# Fitting a nanobody to the acetolactate synthase small subunit

The site considered here, on the small subunit of acetolactate synthase, is chemically mixed. Strands lie beside a helix, and greasy valine and isoleucine side chains sit among serines, histidines and glutamates. A binder must cover the nonpolar parts while giving buried polar groups something to replace the water they lose.

Target sequence: MTKHTLSVHLENKAGALVRVAALFSRRGFNIESLAVGPADEPGTSHMSIAVCVDERPLEQIVQQLSKLVNVISVQESSA

Starting nanobody: QVQLQESGGGLVQAGGSLRLSCAASRSVSLTSAMNWYRQPPGMQRELVATITAGGRTNYADSVKGRFTISRDRARNTVYLQMNSLKPEDTGVYYCNAAQYPPRGTGRYDYWGQGTQVTVSS

Computed backbone of the complex, before any changes:
């Protein structure tokens, strides 16, 4: 089991946070921590998501997050 | 490592069309905001078009209605369809991948080598 932190930059629109959370809930991923705050660019937010995964590829989560309409970018943060 | 390779540039007469391609060596095109920039002769690089990971697009006013940015997720490729080309569209066109890490770390940019577009009158 490996701990990862994902950085998600997203638009400040109704439902954006909920869609992210619903994705993790539907897939049964354990979220260790979640933080959201305003990003430097107006009208956008940054979300940090710490998850623990085993052999289920982090890549699948990243690809699914990147398809959400309000998501500007997704990357794994360095530990 | 991330590599971006542009193609599709060339010489075209005013009113013509070109399609630029940007192939990514990794799935960066799926997880990053992807941009096209251009550098006209003797001028600074300027943003032309942007597509977010989620598919939202934005364009410079000078190209709205003529240029279309799109993405083929299966091929890790971003396109710029350029129609109704004008001599002022001449320049080197660059593909750019922008990632926004946590606050305090800044923006990371990956650049291609560029492809020349020349529009003759």
């Amino acid at each position: 089991m490996t701990k990862h932190t994902l950085s998600v930059h997203l638009e400040n629109k109704a439902g954006a946070l909920v869609r992210v959370a619903a994705l993790f809930s539907r897939r049964g991923f354990n979220i260790e921590s979640l933080a959201v705050g305003p990003a430097d660019e107006p009208g956008t937010s940054h979300m940090s998501i710490a998850v623990c995964v085993d052999e289920r590829p982090l890549e699948q989560i990243v690809q699914q997050l990147s398809k959400l309409v309000n998501v500007i970018s997704v990357q794994e943060s360095s530990a | 490592q991330v590599q971006l390779q542009e193609s599709g540039g060339g010489l075209v007469q005013a009113g013509g069309s070109l399609r630029l391609s940007c192939a990514a060596s990794r799935s960066v095109s799926l997880t990053s905001a992807m941009n096209w920039y251009r550098q006209p002769p003797g001028m600074q690089r300027e943003l032309v078009a942007t597509i977010t990971a989620g598919g939202r697009t934005n364009y410079a006013d000078s190209v709205k209605g003529r240029f279309t940015i799109s993405r083929d997720r299966a091929r890790n490729t971003v396109y710029l369809q350029m129609n109704s080309l004008k001599p002022e569209d001449t320049g080197v066109y660059y593909c750019n991948a922008a990632q926004y890490p946590p606050r305090g770390t800044g923006r990371y940019d990956y650049w291609g080598q560029g492809t020349q577009v020349t529009v003759s009158s």

All structures and binding effects described here are computed, with nothing measured. Residues are numbered sequentially along each chain, without an antibody numbering scheme.

At the start, all three binding loops reach the target. In CDR1, L30 and T31 make backbone hydrogen bonds to target S66 and V74. In CDR2, A53 and G54 bond to the target's backbone, T52 rests on target I72, and R56 forms a salt bridge with target E11. In CDR3, Y100 lies against target H9 and E41, and P102 against target S7. In each round, a script mutates the current lead, meaning the best design so far.

Round 1. The binder bearing L30->I, T31->S and Y100->W is predicted to stick better than the starting design. I30 keeps the backbone bond to target S66 and adds contact with target Q63. S31 keeps the backbone pairing with target V74, gaining close contact and another hydrogen bond there. W100 still covers target H9 and E41, but its larger ring also reaches target I72 and S73, and its backbone bonds to target Q75. Binder R56 loses some contact with target E11. Broader coverage plausibly helps, though no single mutation can take the credit. All three carry forward.

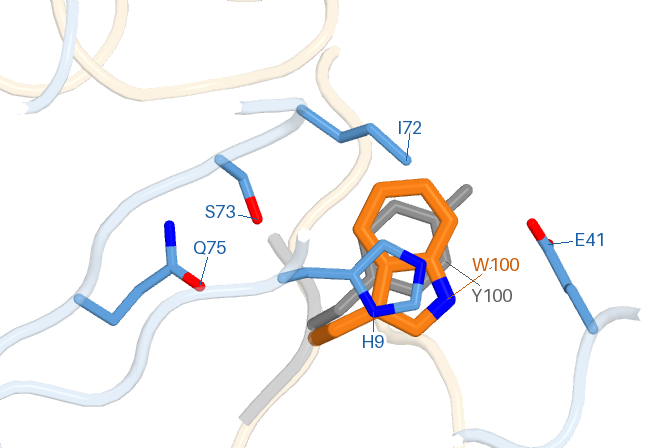
Y100->W beside target H9, E41, I72, S73 and Q75, with the old side chain gray, the new one orange and target residues blue. Dashes in these pictures mark polar contacts in a single prediction; the discussion ignores those that don't recur across predictions.

Round 2. Relative to the current lead, the design with R26->V and I30->M is expected to bind worse. In CDR1, R26 forms a salt bridge with E59 on the target helix, whereas the short, neutral valine finds no lasting partner. M30 only grazes target S66, giving up the backbone bond and the contact with target Q63. The missing charge pair is a plausible cause, but it is not tested alone. The lead stays.

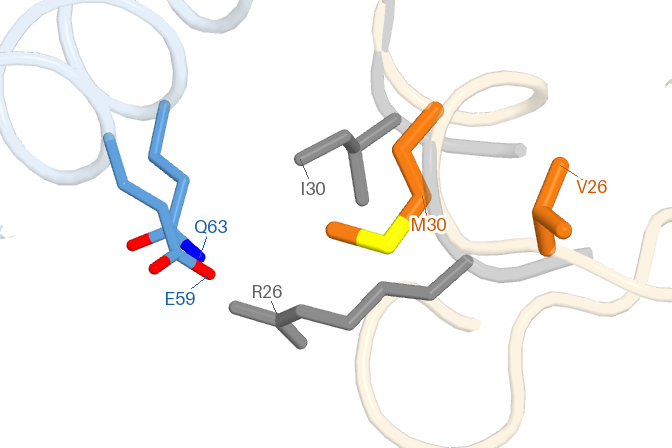
I30->M and R26->V with target E59 and Q63.

Round 3. In this binder, combining S31->T, A98->F and R103->K sharply reduces predicted binding. In the lead, S31 bonds to target V74, A98 brushes target S73, and R103 has no steady partner. The variant cannot be placed reliably on the target, so its contacts are unknown. Since the starting design accommodates T31, crowding by the bulky phenylalanine is a reasonable guess. The set is dropped.

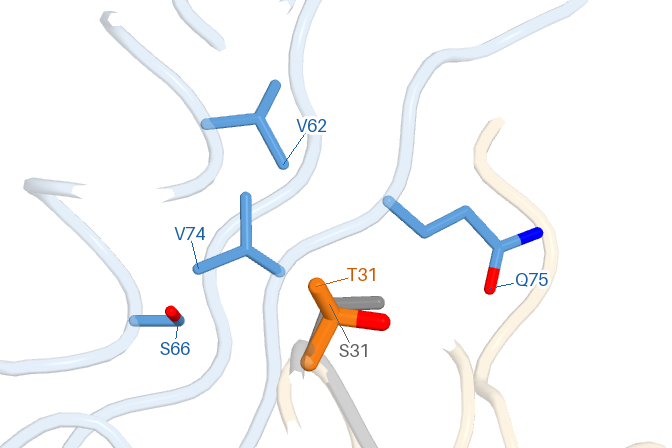
S31->T with target V62, S66, V74 and Q75.

Round 4. Modelled binding after P102->E is better than that of the current lead. This CDR3 proline only skims target S7, H46 and S77, while glutamate hydrogen-bonds to target S78. Its neighbors gain too: the P101 backbone bonds to target S7, and R103 settles against target H46. A hydrogen-bond acceptor seems to suit this serine-rich patch, and removing proline's ring may let the loop adjust. E102 carries forward.

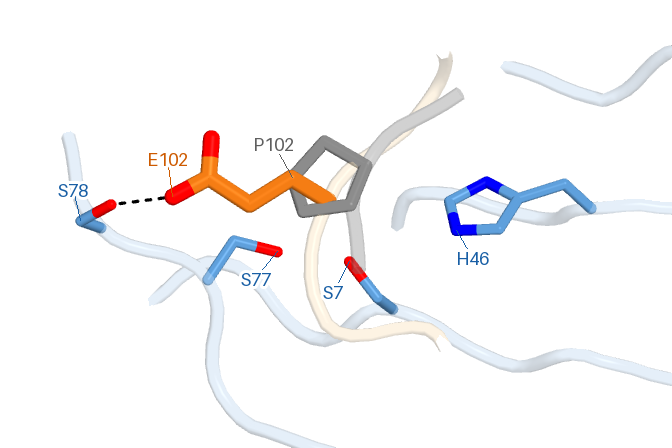
P102->E with target S7, H46, S77 and S78.

Round 5. The combination I30->V, S32->N and R56->P is worth a look, because it severely impairs predicted binding. In the lead, I30 contacts the target helix, S32 lightly touches target I72, S73 and Q75, and R56 pairs with target E11. No trustworthy complex emerges for the variant. Proline removes the positive charge and constrains the backbone, but either other mutation could also be responsible. None is kept.

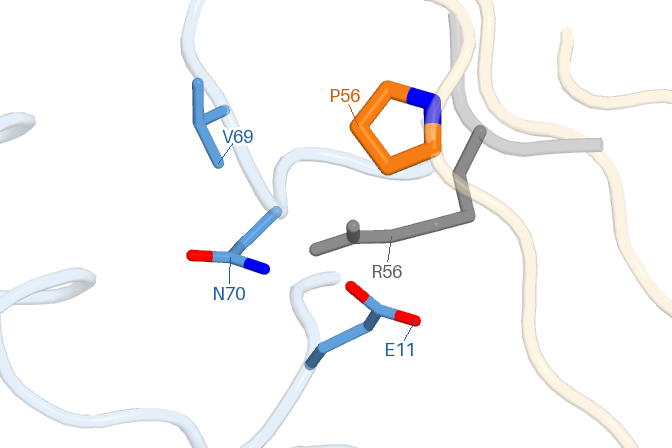
R56->P with target E11, V69 and N70.

Round 6. The binder bearing T52->S, G54->V and R56->G is predicted to stick far worse than the current lead. These mutations trim the side chain resting on target I72, add bulk where G54 bonds to the backbone of target S66 and V71, and remove the partner of target E11. Without a dependable bound structure, the three effects cannot be separated. The lead is unchanged.

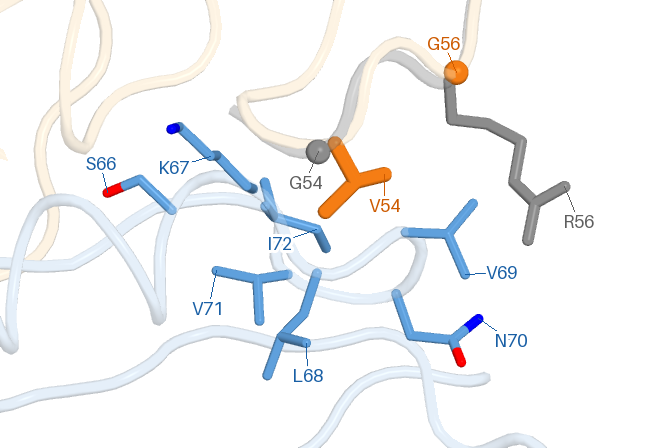
G54->V and R56->G laid onto the earlier design's pose, with target S66 through I72.

Round 7. Relative to the current lead, the design with R26->Q, G54->W and W100->H is expected to bind far worse. Its position on the target is uncertain. Chemically, glutamine cannot keep the salt bridge to target E59, tryptophan may obstruct CDR2's close approach, and histidine offers a smaller ring to the patch around target H9 and I72. Any of these could matter, and all are discarded.

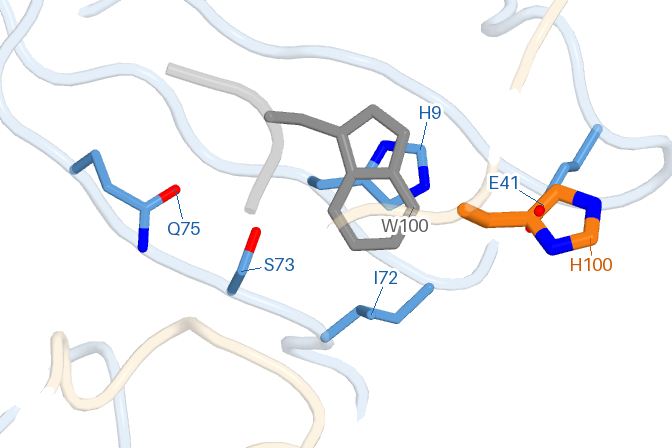
W100->H laid onto the earlier design's pose, with target H9, E41, I72, S73 and Q75.

Round 8. In this binder, G54->D, A98->G and Q99->L together greatly reduce computed binding. The lead's G54 bonds to the target backbone, A98 grazes target S73, and Q99 lies against target Q75. The variant yields no convincing complex. A side chain at position 54 is again a suspect, although the CDR3 mutations cloud the picture. The lead stands.

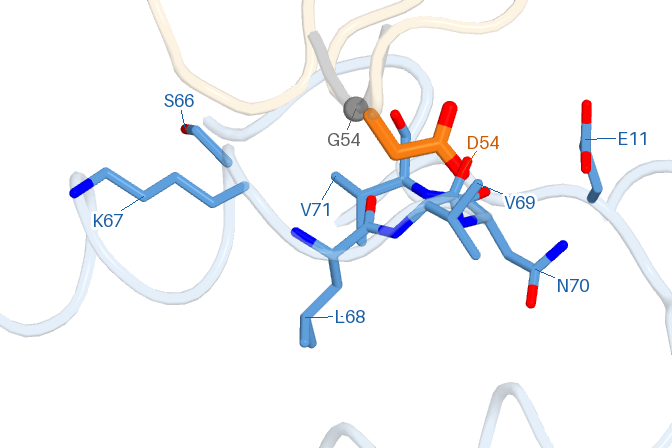
G54->D laid onto the earlier design's pose, with target E11 and S66 through V71.

Round 9. Predicted binding after S32->Q, G54->W and R103->S is far worse than that of the current lead. Two small residues close to the target become much larger, and the arginine resting on target H46 becomes much shorter. Crowding is plausible, but there is no reliable structure to confirm it. These mutations are left behind.

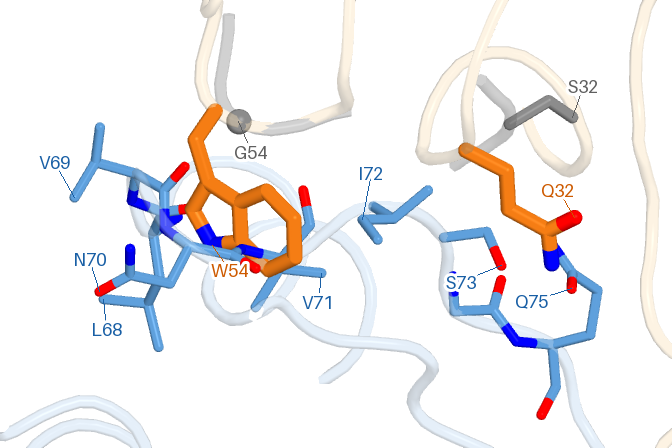
G54->W and S32->Q laid onto the earlier design's pose, with target L68 through Q75.

Round 10. S32->G is worth a look, because by itself it badly impairs predicted binding. S32 makes only glancing contact with target I72, S73 and Q75, yet the glycine variant has no well-defined place on the target. The contacts do not explain so large a loss. Serine may help hold CDR1 in the shape its neighbors need for backbone pairing. S32 stays.

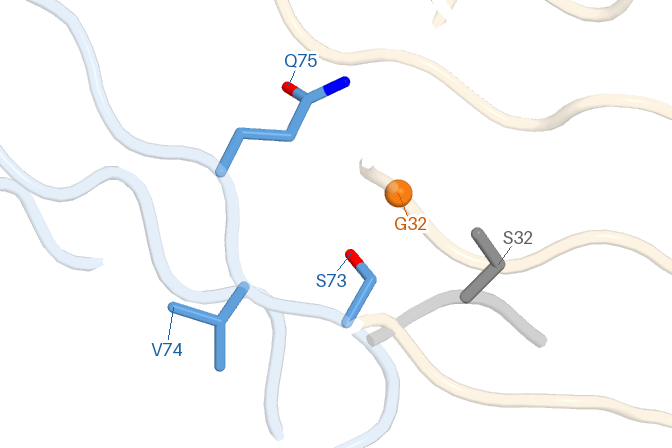
S32->G with target S73, V74 and Q75.

Round 11. The binder bearing only G54->D is predicted to stick far worse than the current lead. Glycine's backbone bonds to target S66 and V71, while the aspartate variant gives no credible bound arrangement. Glycine can fit tight spaces and adopt backbone angles that other residues resist. Either property would fit the losses seen in the valine and tryptophan variants too, so charge need not be the cause. G54 stays.

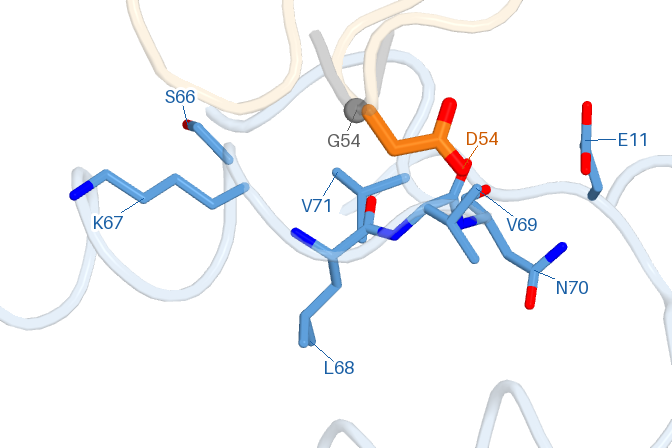
G54->D overlaid on the earlier design's pose, beside target E11 and S66 through V71.

Round 12. Relative to the current lead, the A33->P variant is expected to bind far worse. In CDR1, A33 pairs backbone to backbone with target I72, and with proline the complex becomes uncertain. Proline lacks an amide hydrogen and restricts the chain's shape, so it probably disturbs this close pairing. It is rejected.

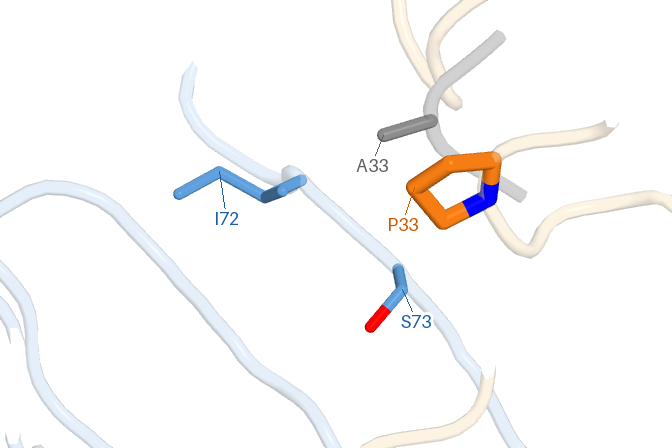
A33->P with target I72 and S73.

Round 13. In this binder, R56->Y with W100->T strongly reduces modelled binding. Tyrosine cannot replace arginine's charge opposite target E11, and threonine is too small to span target H9, E41, I72 and S73. Either loss might account for the lack of a reliable complex. Neither mutation is kept.

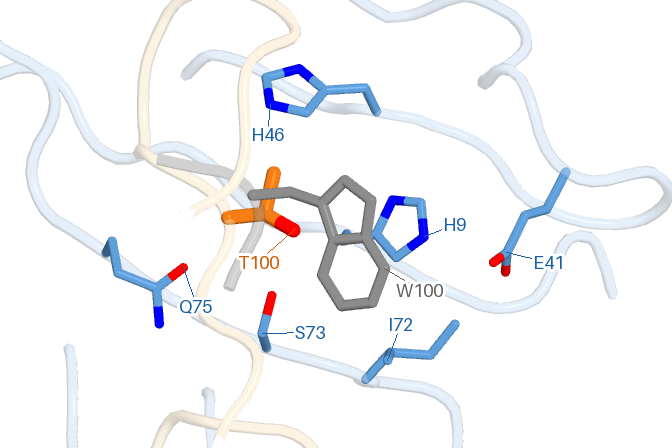
W100->T laid onto the earlier design's pose, with target H9, E41, H46, I72, S73 and Q75.

Round 14. Predicted binding after T52->I and R103->K is better than that of the current lead. T52 rests only on target I72, whereas I52 also reaches target E11, N70 and V71. Nearby, A53 gains a backbone bond with target V71, and R56 gains contact with target V69. K103 lies against target H46, as arginine does. The contacts suggest that the larger, nonpolar isoleucine fills this patch better, though the two mutations are not separated. Both carry forward.

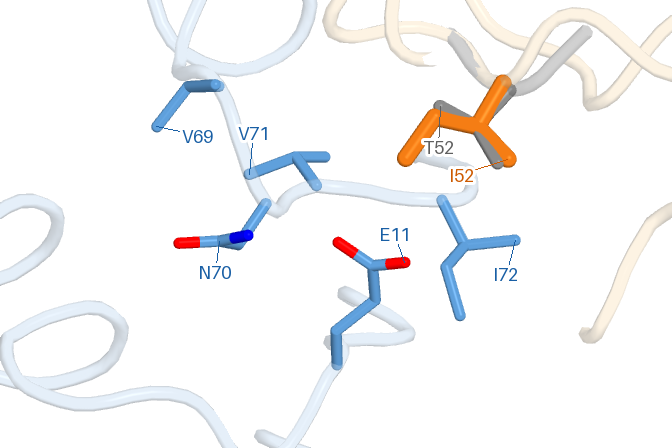
T52->I with target E11, V69, N70, V71 and I72.

Round 15. A33->I is worth a look, because it greatly impairs computed binding. Isoleucine could in principle keep alanine's backbone bond with target I72, yet no dependable complex forms in the prediction. Together with the proline result, this suggests that the pairing needs a small residue that leaves the local geometry undisturbed. A33 stays.

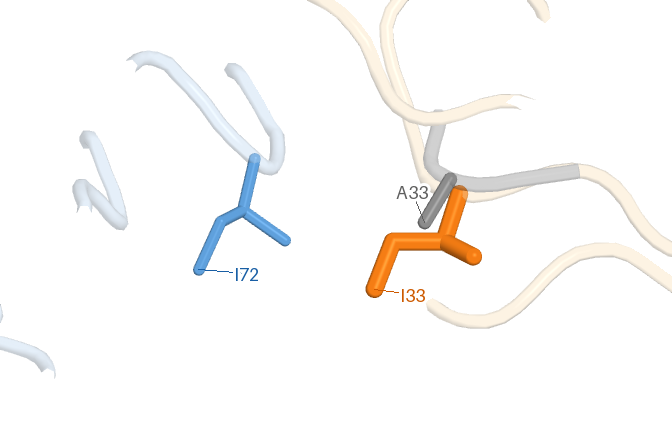
A33->I with target I72.

Round 16. The binder bearing I30->Q is predicted to stick about as well as the current lead. I30 sits against target Q63, while glutamine only brushes target Q63 and S66. Binder E102 also loses its bond to the backbone of target S78. Neither contact appears decisive, but with no gain, the lead keeps I30.

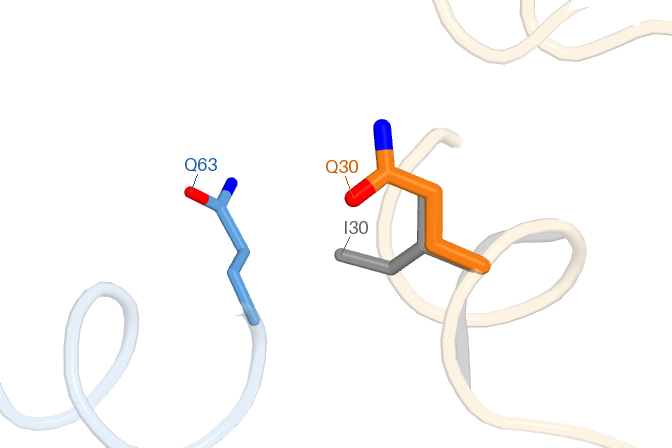
I30->Q with target Q63.

The best design is the one from round 14, carrying L30->I, T31->S, T52->I, Y100->W, P102->E and R103->K. It is predicted to bind far better than the starting nanobody, and its interface is modelled with confidence.

Final sequence: QVQLQESGGGLVQAGGSLRLSCAASRSVSISSAMNWYRQPPGMQRELVATIIAGGRTNYADSVKGRFTISRDRARNTVYLQMNSLKPEDTGVYYCNAAQWPEKGTGRYDYWGQGTQVTVSS

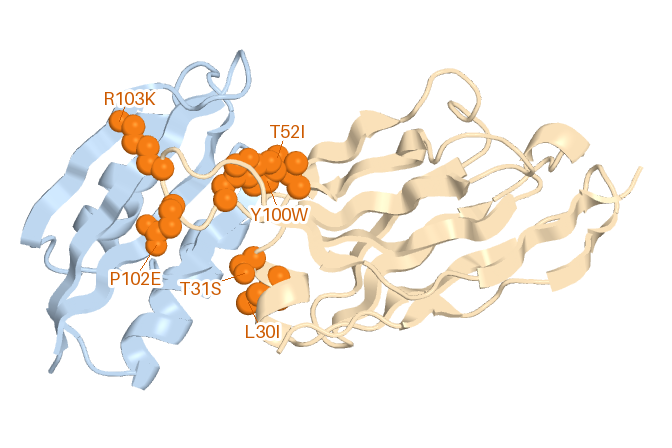
The whole final complex, with the target pale blue, the binder pale orange and side chains that differ from the start as orange spheres.

The predictions favor a binder that brings its backbone close to the target's. Binder S31 and A33 pair with target V74 and I72, while binder A53 and G54 bond to target S66, V71 and I72. Small residues suit this core, and single mutations give the clearest support for keeping S32, A33 and G54.

Around that core, the favored designs have a broad aromatic ring at binder position 100, a branched nonpolar side chain at 52, and glutamate at 102 to bond with target S78. They also keep arginines at 26 and 56, facing target E59 and E11. Of these choices, only E102 is tested alone. Position 30 is more forgiving, and 103 accepts arginine or lysine. The predictions argue against any side chain at 54, bulk or proline at 33, and glycine at 32, and more tentatively against shrinking W100 or giving up either salt bridge.